# Substitutions in a minibinder designed against TsaB

The target was the tRNA threonylcarbamoyladenosine biosynthesis protein TsaB from a Chlamydiota bacterium.

Target sequence: MTALILDTSQNISLLGLAEGKQLVKSLFLEGRSTSLLPALKDFCDLKNLLYIAVGTGPGSWMGVRTAATVAKTLSFALEIPLIEFASPLAFLPTQEGSFTIVGDAKMGQLYVLTGETKEGKVQNLSSPTLIAPEQFNSTSDFLCDLRKDPMPNFHWVCTYAHEQFIQGNTIDANALKLSYLR

Starting binder sequence: SKEEKEKLLKEIFESMEKGDFSLAESAPRVLWGVDDDDEEAKEDEEFQELLNNPELQKKQFQEYSELVQIARQ

The two are predicted to dock like this:
Amino acid sequence: MTALILDTSQNISLLGLAEGKQLVKSLFLEGRSTSLLPALKDFCDLKNLLYIAVGTGPGSWMGVRTAATVAKTLSFALEIPLIEFASPLAFLPTQEGSFTIVGDAKMGQLYVLTGETKEGKVQNLSSPTLIAPEQFNSTSDFLCDLRKDPMPNFHWVCTYAHEQFIQGNTIDANALKLSYLR
Amino acid sequence: SKEEKEKLLKEIFESMEKGDFSLAESAPRVLWGVDDDDEEAKEDEEFQELLNNPELQKKQFQEYSELVQIARQ
Repeated sequence: MTALILDTSQNISLLGLAEGKQLVKSLFLEGRSTSLLPALKDFCDLKNLLYIAVGTGPGSWMGVRTAATVAKTLSFALEIPLIEFASPLAFLPTQEGSFTIVGDAKMGQLYVLTGETKEGKVQNLSSPTLIAPEQFNSTSDFLCDLRKDPMPNFHWVCTYAHEQFIQGNTIDANALKLSYLR
Repeated sequence: SKEEKEKLLKEIFESMEKGDFSLAESAPRVLWGVDDDDEEAKEDEEFQELLNNPELQKKQFQEYSELVQIARQ
């Protein structure tokens, strides 16, 4: 029994398959976010899924919506719940510590999230906030700059999604909400 | 209303499950969760290419239908 993880917020589409907190398989695809559907047919056994974890942004406008629509379609077809995660979690290093994540909010602004990975968990994850580039300053252990070809890593997404699932913190497809910066 | 959009979206998925794409074709913005006044949608190259290319839209609908069929085998 497995979980599907989807994030298409950046210029790379990310597919993950997890058993509990353990990532079993991943596939990273460059290109248009609409290429996600063909890849899913061979990626995993869809009938064994317990839930779908979907990245809700911030990120590419069409990309985030593509993952959301795929997740909703599968949730409907399989009658399984969804779990939302902040897309930047998919780009954290496995090593624990405080982090700052920065990305391009367009219109000359940045968005910033902060938090920490500690004791095997993501803690104190902030909502995205807008900041002018000249005001940006990071004192965290890690800076994850989504503008600079970020390294995909599903470790923390697997942990977060599994914890949400065992706590019953799931949603129906019609309750899925995407991140809006403005 | 949000309730009306959610009901229509479920109807779109139900029709696509059966291979009927007419509702998705008539309401693509509901399928993709796009408000009529979304300024970022107007500037998104990938979305605009999709909207302006009925053949690409039909290919996407067919891929969704195939995904549902595989999920339910």

All structures and binding outcomes described here are computational predictions, and none has been measured.

## Helices 1 to 3 of the binder

The first trial placed isoleucine at Leu31, in helix 2, and gave a poorer predicted binder than the starting design, which remained the baseline. The residue kept its backbone hydrogen bond to the target's Thr69, but the binder's Asp38 lost its salt bridge to the target's Arg65. Isoleucine branches close to the backbone and may have suited the helix less well.

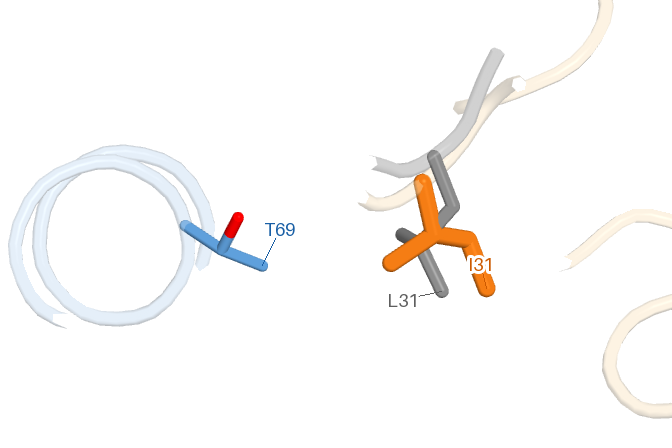
Isoleucine in place of Leu31 beside the target's Thr69, with the old side chain gray, the new one orange and target residues blue. Only one of the repeated predictions is pictured each time, with dashes for its possible hydrogen bonds; the text follows the consensus of the predictions, so the two can differ.

Glutamine in place of Leu31 was predicted to destabilize the complex greatly. The backbone hydrogen bond disappeared, leaving only a marginal contact with the target's Thr69, and the salt bridge from the binder's Asp38 was lost again. Together, the two variants suggested that this position favored a nonpolar side chain, particularly one of leucine's shape.

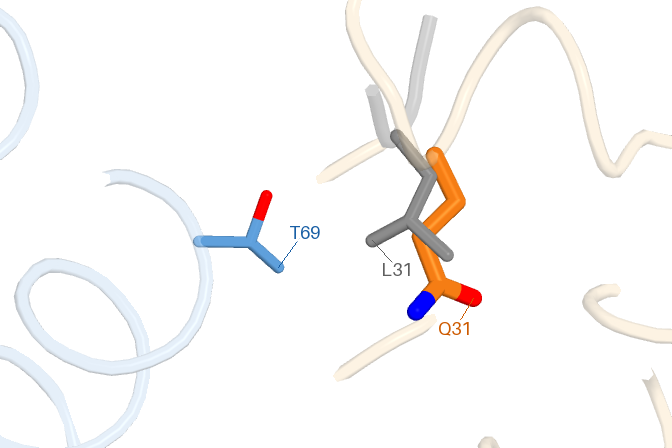
Glutamine in place of Leu31, with the target's Thr69.

Aspartate in place of Ala41, in helix 3, produced a much poorer predicted binder. Alanine had rested against the target's Trp61, whereas aspartate met Met62, and the binder's Leu31 and Trp32 both lost contact with the target's Thr69. A charged group was probably hard to accommodate on this hydrophobic patch and shifted the pose.

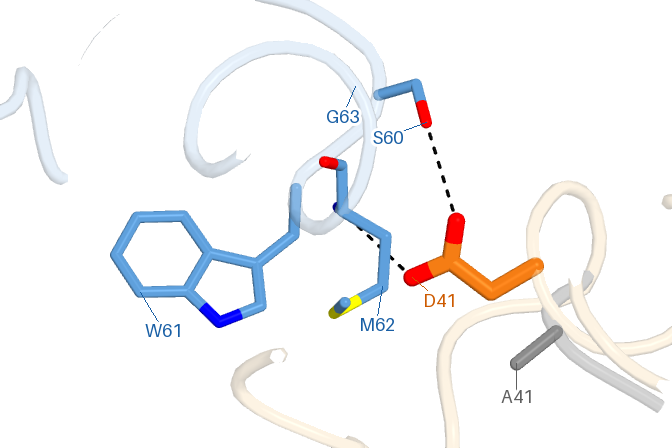
Aspartate in place of Ala41 near the target's Ser60, Trp61, Met62 and Gly63, with the old binder laid onto the new pose.

With aspartate in place of Glu17, in helix 1, the design was a poorer predicted binder. Glutamate had made no lasting target contact, and aspartate only grazed the target's Phe76. Farther off, the binder's Asp38 and Gln73 lost their bonds to the target's Arg65 and Lys47, respectively. Local contacts did not explain the result, although aspartate generally favors helices less than glutamate does.

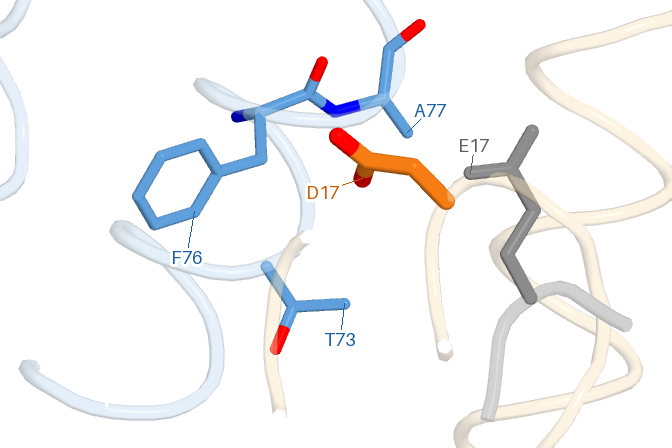
Aspartate in place of Glu17, with the target's Thr73, Phe76 and Ala77.

## Helices 4 and 5 of the binder

Tyrosine in place of Arg72, at the end of helix 5, was predicted to destabilize the complex substantially. Arginine had lain against the target's Ala77 and hydrogen-bonded to the backbone of Phe76 and Ala77. Tyrosine kept the contact with Ala77 but not the bonds. The end of a target helix exposes backbone carbonyls, which probably suited arginine's flexible, positively charged side chain better than a rigid ring.

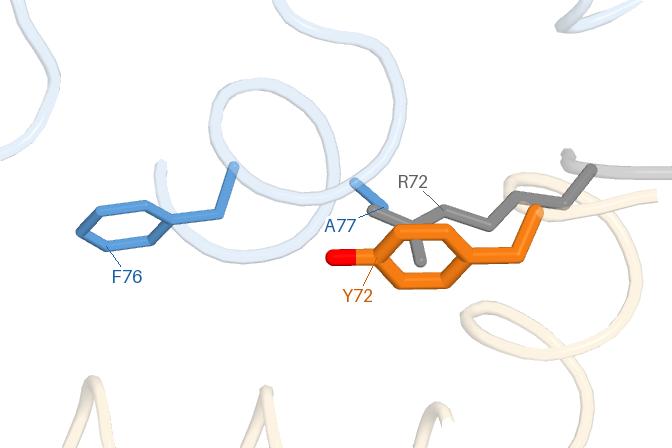
Tyrosine in place of Arg72, with the target's Phe76 and Ala77.

Glutamate in place of Ile70, also in helix 5, was predicted to stabilize the complex, and this design became the baseline. The side chain exchanged a contact with the target's Lys41 for one with Leu46, while the binder's Gln60 gained a hydrogen bond to the backbone of the target's Thr34. A negative charge may have suited the neighborhood of Lys41, although the new glutamate formed no salt bridge.

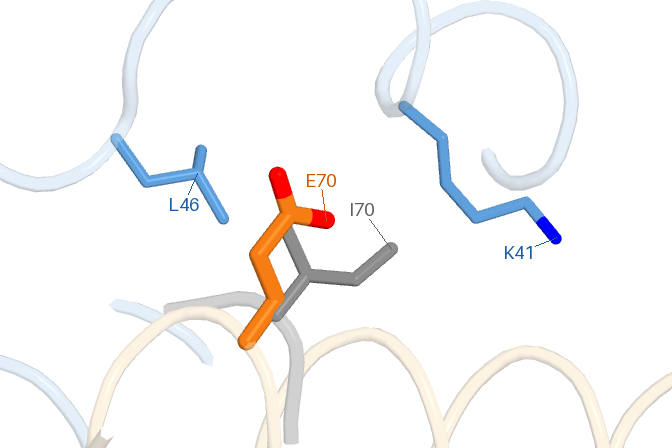
Glutamate in place of Ile70, with the target's Lys41 and Leu46.

Asparagine in place of Glu46, in helix 4, made a poorer predicted binder than this new baseline. Glutamate had touched the target's Arg32, Ser33 and Met62, hydrogen-bonding to both the side chain and backbone of Ser33. Asparagine reached only Met62, and the binder's Gln60 lost its hold on the target's Thr34. Removing a negative charge beside the target's Arg32 was a plausible cause.

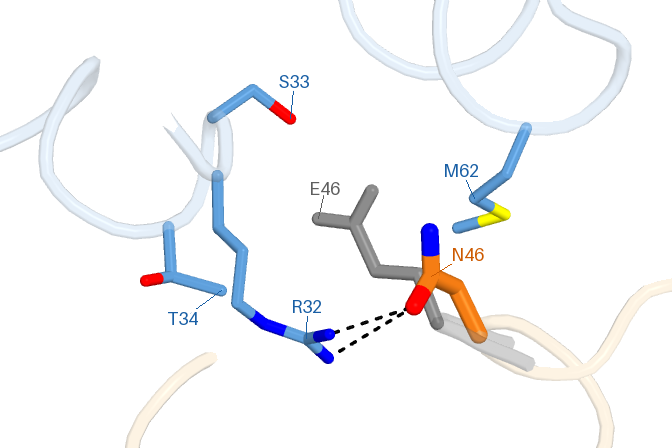
Asparagine in place of Glu46, with the target's Arg32, Ser33, Thr34 and Met62.

## Helix 2 and the surface around the target's Trp61 and Met62

Valine in place of Ala24, in helix 2, yielded a better predicted binder and was carried forward alongside Glu70. Neither alanine nor valine made a steady contact with the target. Elsewhere, the binder's Glu46 took over from Glu49 in the salt bridge to the target's Arg32, and the binder's Asp38 left the target's Trp61. These shifts gave no clear explanation, but the larger side chain may have improved packing within the binder.

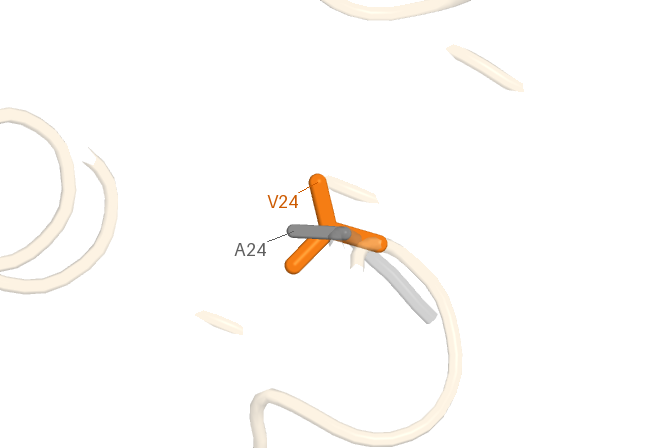
Valine in place of Ala24, with no target residue close enough to be drawn.

Tyrosine in place of Phe47, in helix 4, was predicted to destabilize the complex severely. The ring still lay against the target's Trp61 and Met62, but the binder's Glu46 lost its salt bridge and its Glu6 drew away from the target's Asn174. The only chemical difference was a hydroxyl group, which may have been costly to bury at this nonpolar site.

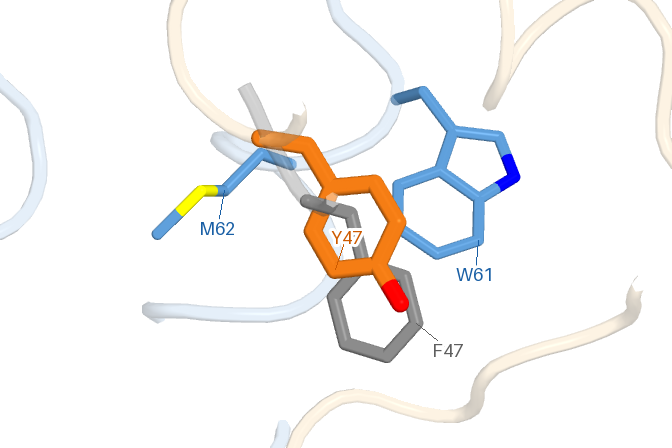
Tyrosine in place of Phe47, with the target's Trp61 and Met62.

Tyrosine in place of Trp32, in helix 2, was predicted to stabilize the complex and joined Val24 and Glu70 in the baseline. It preserved tryptophan's contacts with the target's Met62 and Thr69 and added one with Arg65. The binder's Asp44 also gained a hydrogen bond to the backbone of the target's Met62. The smaller ring, with its polar tip, probably fitted better where a hydrophobic patch met a charged residue.

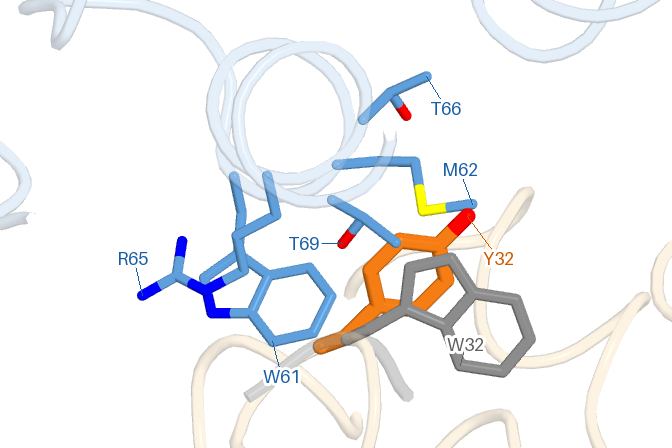
Tyrosine in place of Trp32, with the target's Trp61, Met62, Arg65, Thr66 and Thr69.

## Helix 5 and the acidic residues of the binder's middle segment

A much poorer predicted binder resulted from glutamate in place of Pro54, in helix 5. Neither residue engaged the target, yet farther along the helix Glu66 lost its salt bridge to the target's Lys41, and Val68 and Arg72 lost packing against the target's Ala77 and Phe76, respectively. Proline may have fixed the start of this helix and thereby its angle to the target.

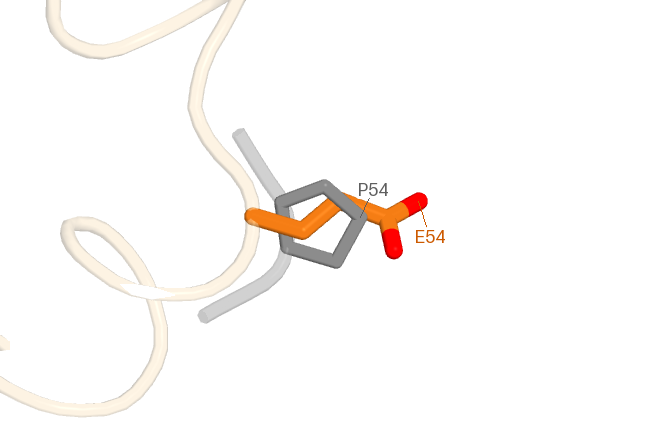
Glutamate in place of Pro54, with no target residue close enough to be drawn.

Lysine in place of Glu40, in helix 3, was predicted to destabilize the complex strongly. Like glutamate, it touched the target's Trp61, and it also reached the target's Arg182 and hydrogen-bonded to its backbone. However, the binder's Glu6, Leu31 and Val68 lost their respective contacts with the target's Asn174, Thr69 and Ala77. Bringing a positive charge near an arginine may have disturbed the pose more than the new bond could offset.

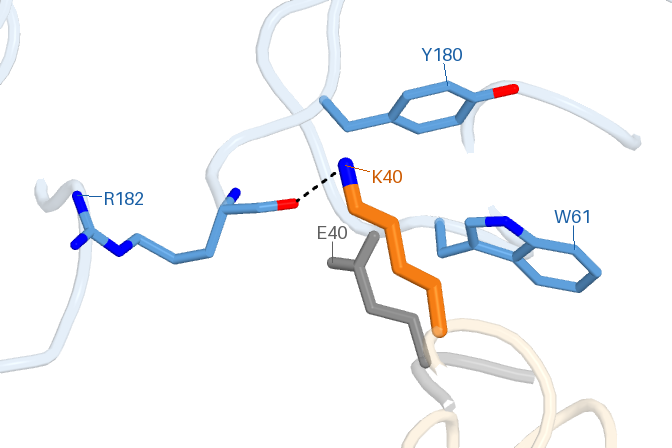
Lysine in place of Glu40, with the target's Trp61, Tyr180 and Arg182.

Methionine in place of Leu67, in helix 5, left predicted binding essentially unchanged, and the baseline kept leucine. Methionine maintained the contacts with the target's Leu37 and Leu74 and extended to Thr73, while the binder's Tyr32 lost touch with the target's Thr69. This hydrophobic site appeared to accept either aliphatic side chain.

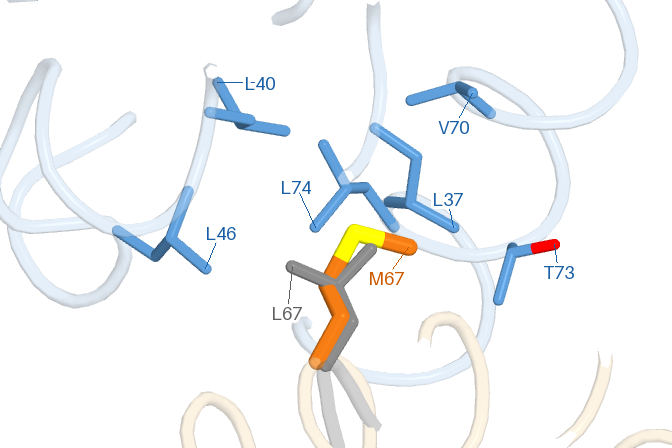
Methionine in place of Leu67, with the target's Leu37, Leu40, Leu46, Val70, Thr73 and Leu74.

Phenylalanine in place of Arg72 gave a far poorer predicted binder. It touched the target's Ala77 but lost arginine's packing against Phe76 and could not hydrogen-bond to the backbone of either residue. The binder's Leu31 and Glu66 also lost their bonds to the target. As with tyrosine, an aromatic ring seemed unable to compensate for the missing polar interactions.

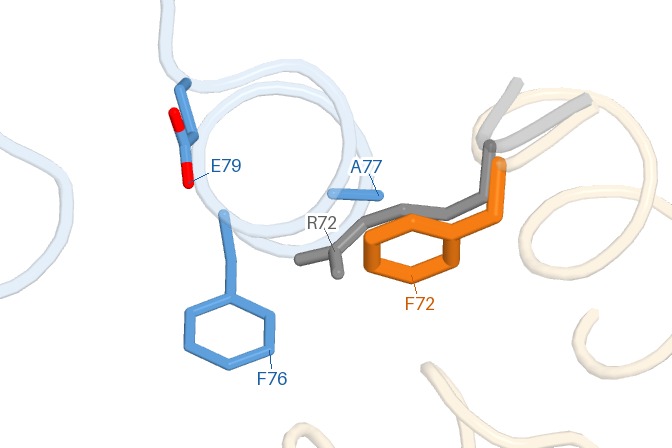
Phenylalanine in place of Arg72, with the target's Phe76, Ala77 and Glu79.

Methionine in place of Asp44, in the loop between helices 3 and 4, also gave a far poorer predicted binder. Aspartate had sat against the target's Trp61 and hydrogen-bonded to the backbone of Met62. The variant could not be placed reliably on the target, so its contacts could not be interpreted. Methionine lacks the carboxylate that made this bond and may also have shaped the loop.

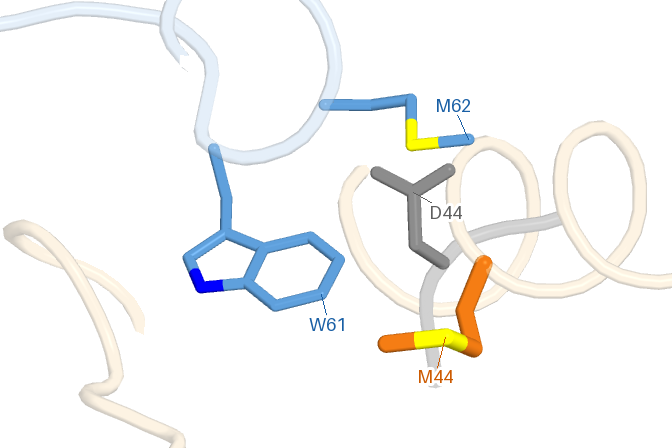
Methionine in place of Asp44, with the target's Trp61 and Met62.

Leucine in place of Arg72 was predicted to destabilize the complex markedly. Only its contact with the target's Ala77 survived, and the binder's Val68 lost touch with that same residue. An aliphatic side chain thus fared as the aromatic ones had, which pointed to the loss of arginine's backbone hydrogen bonds, and perhaps its charge, as the common cause.

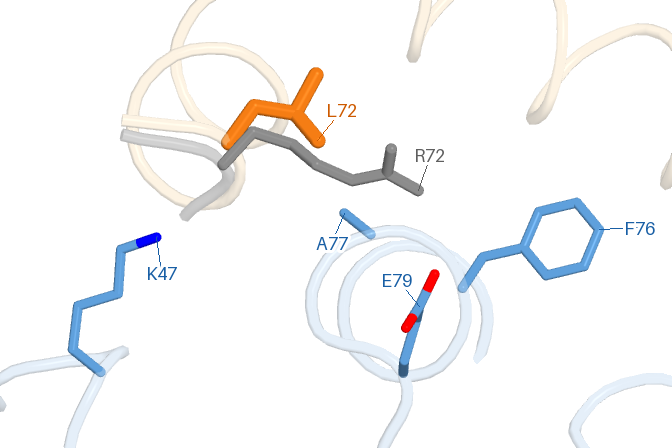
Leucine in place of Arg72, with the target's Lys47, Phe76, Ala77 and Glu79.

Aspartate in place of Glu46 was predicted neither to stabilize nor to destabilize the complex appreciably, so the baseline retained glutamate. In that baseline, glutamate touched the target's Arg32 and Met62. Aspartate formed a salt bridge with the former and still touched the latter, although the binder's Phe47 lost contact with the target's Met62. Set beside the asparagine result, this suggested that charge mattered more here than length.

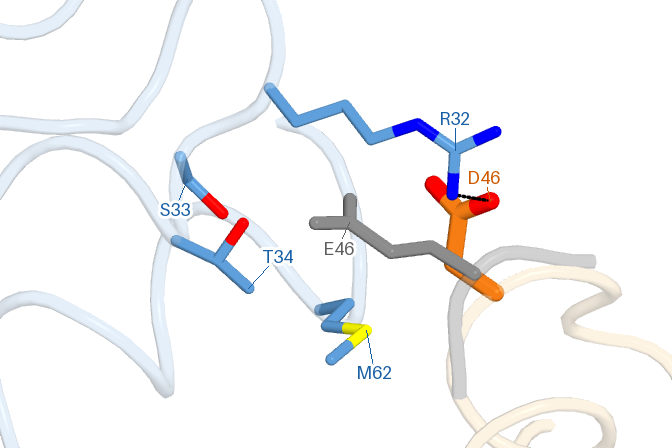
Aspartate in place of Glu46, with the target's Arg32, Ser33, Thr34 and Met62.

## The interface as a whole

The best design carried Val24, Tyr32 and Glu70. It was a far better predicted binder than the starting design, and its interface was modelled with confidence.

Final binder sequence: SKEEKEKLLKEIFESMEKGDFSLVESAPRVLYGVDDDDEEAKEDEEFQELLNNPELQKKQFQEYSELVQEARQ

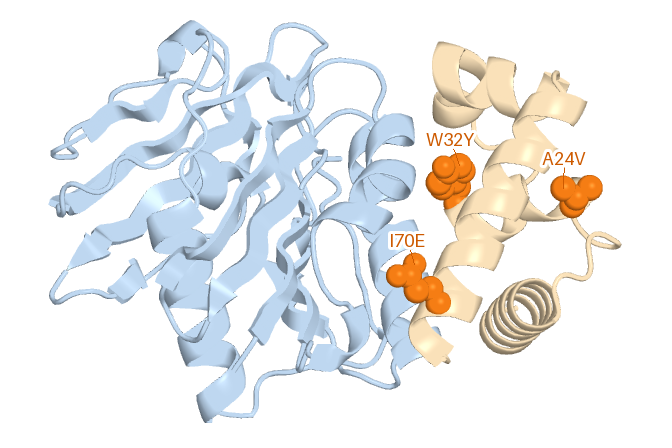
The whole final complex, with the target pale blue, the binder pale orange and side chains that differ from the start shown as orange spheres.

The predictions favored a close fit around the target's Trp61 and Met62. On the binder, this meant a small residue at Ala41, a nonpolar ring at Phe47 and a hydrogen-bond acceptor at Asp44. Tyr32 spanned the target's Met62, Arg65 and Thr69, with leucine preferred beside it at position 31.

Along the binder's helix 5, the predictions favored leucine or methionine at position 67, against the target's Leu37 and Leu74, and arginine at position 72, bonding to the backbone of the target's Phe76 and Ala77. The binder's Phe13 and Tyr64 supplied further aromatic packing around the target's Thr73, though neither was varied. Acidic side chains were preferred at binder positions 40, 46 and 70, near basic target residues. Val24, Pro54 and Glu17 of the binder were also favored despite making no steady target contact.

The substitutions to avoid, according to these predictions, were a charge at binder position 41, a hydroxyl on the ring at 47, glutamine or isoleucine at 31, lysine at 40, a neutral amide at 46, and hydrophobic or aromatic replacements for the hydrogen-bonding side chains at 44 and 72.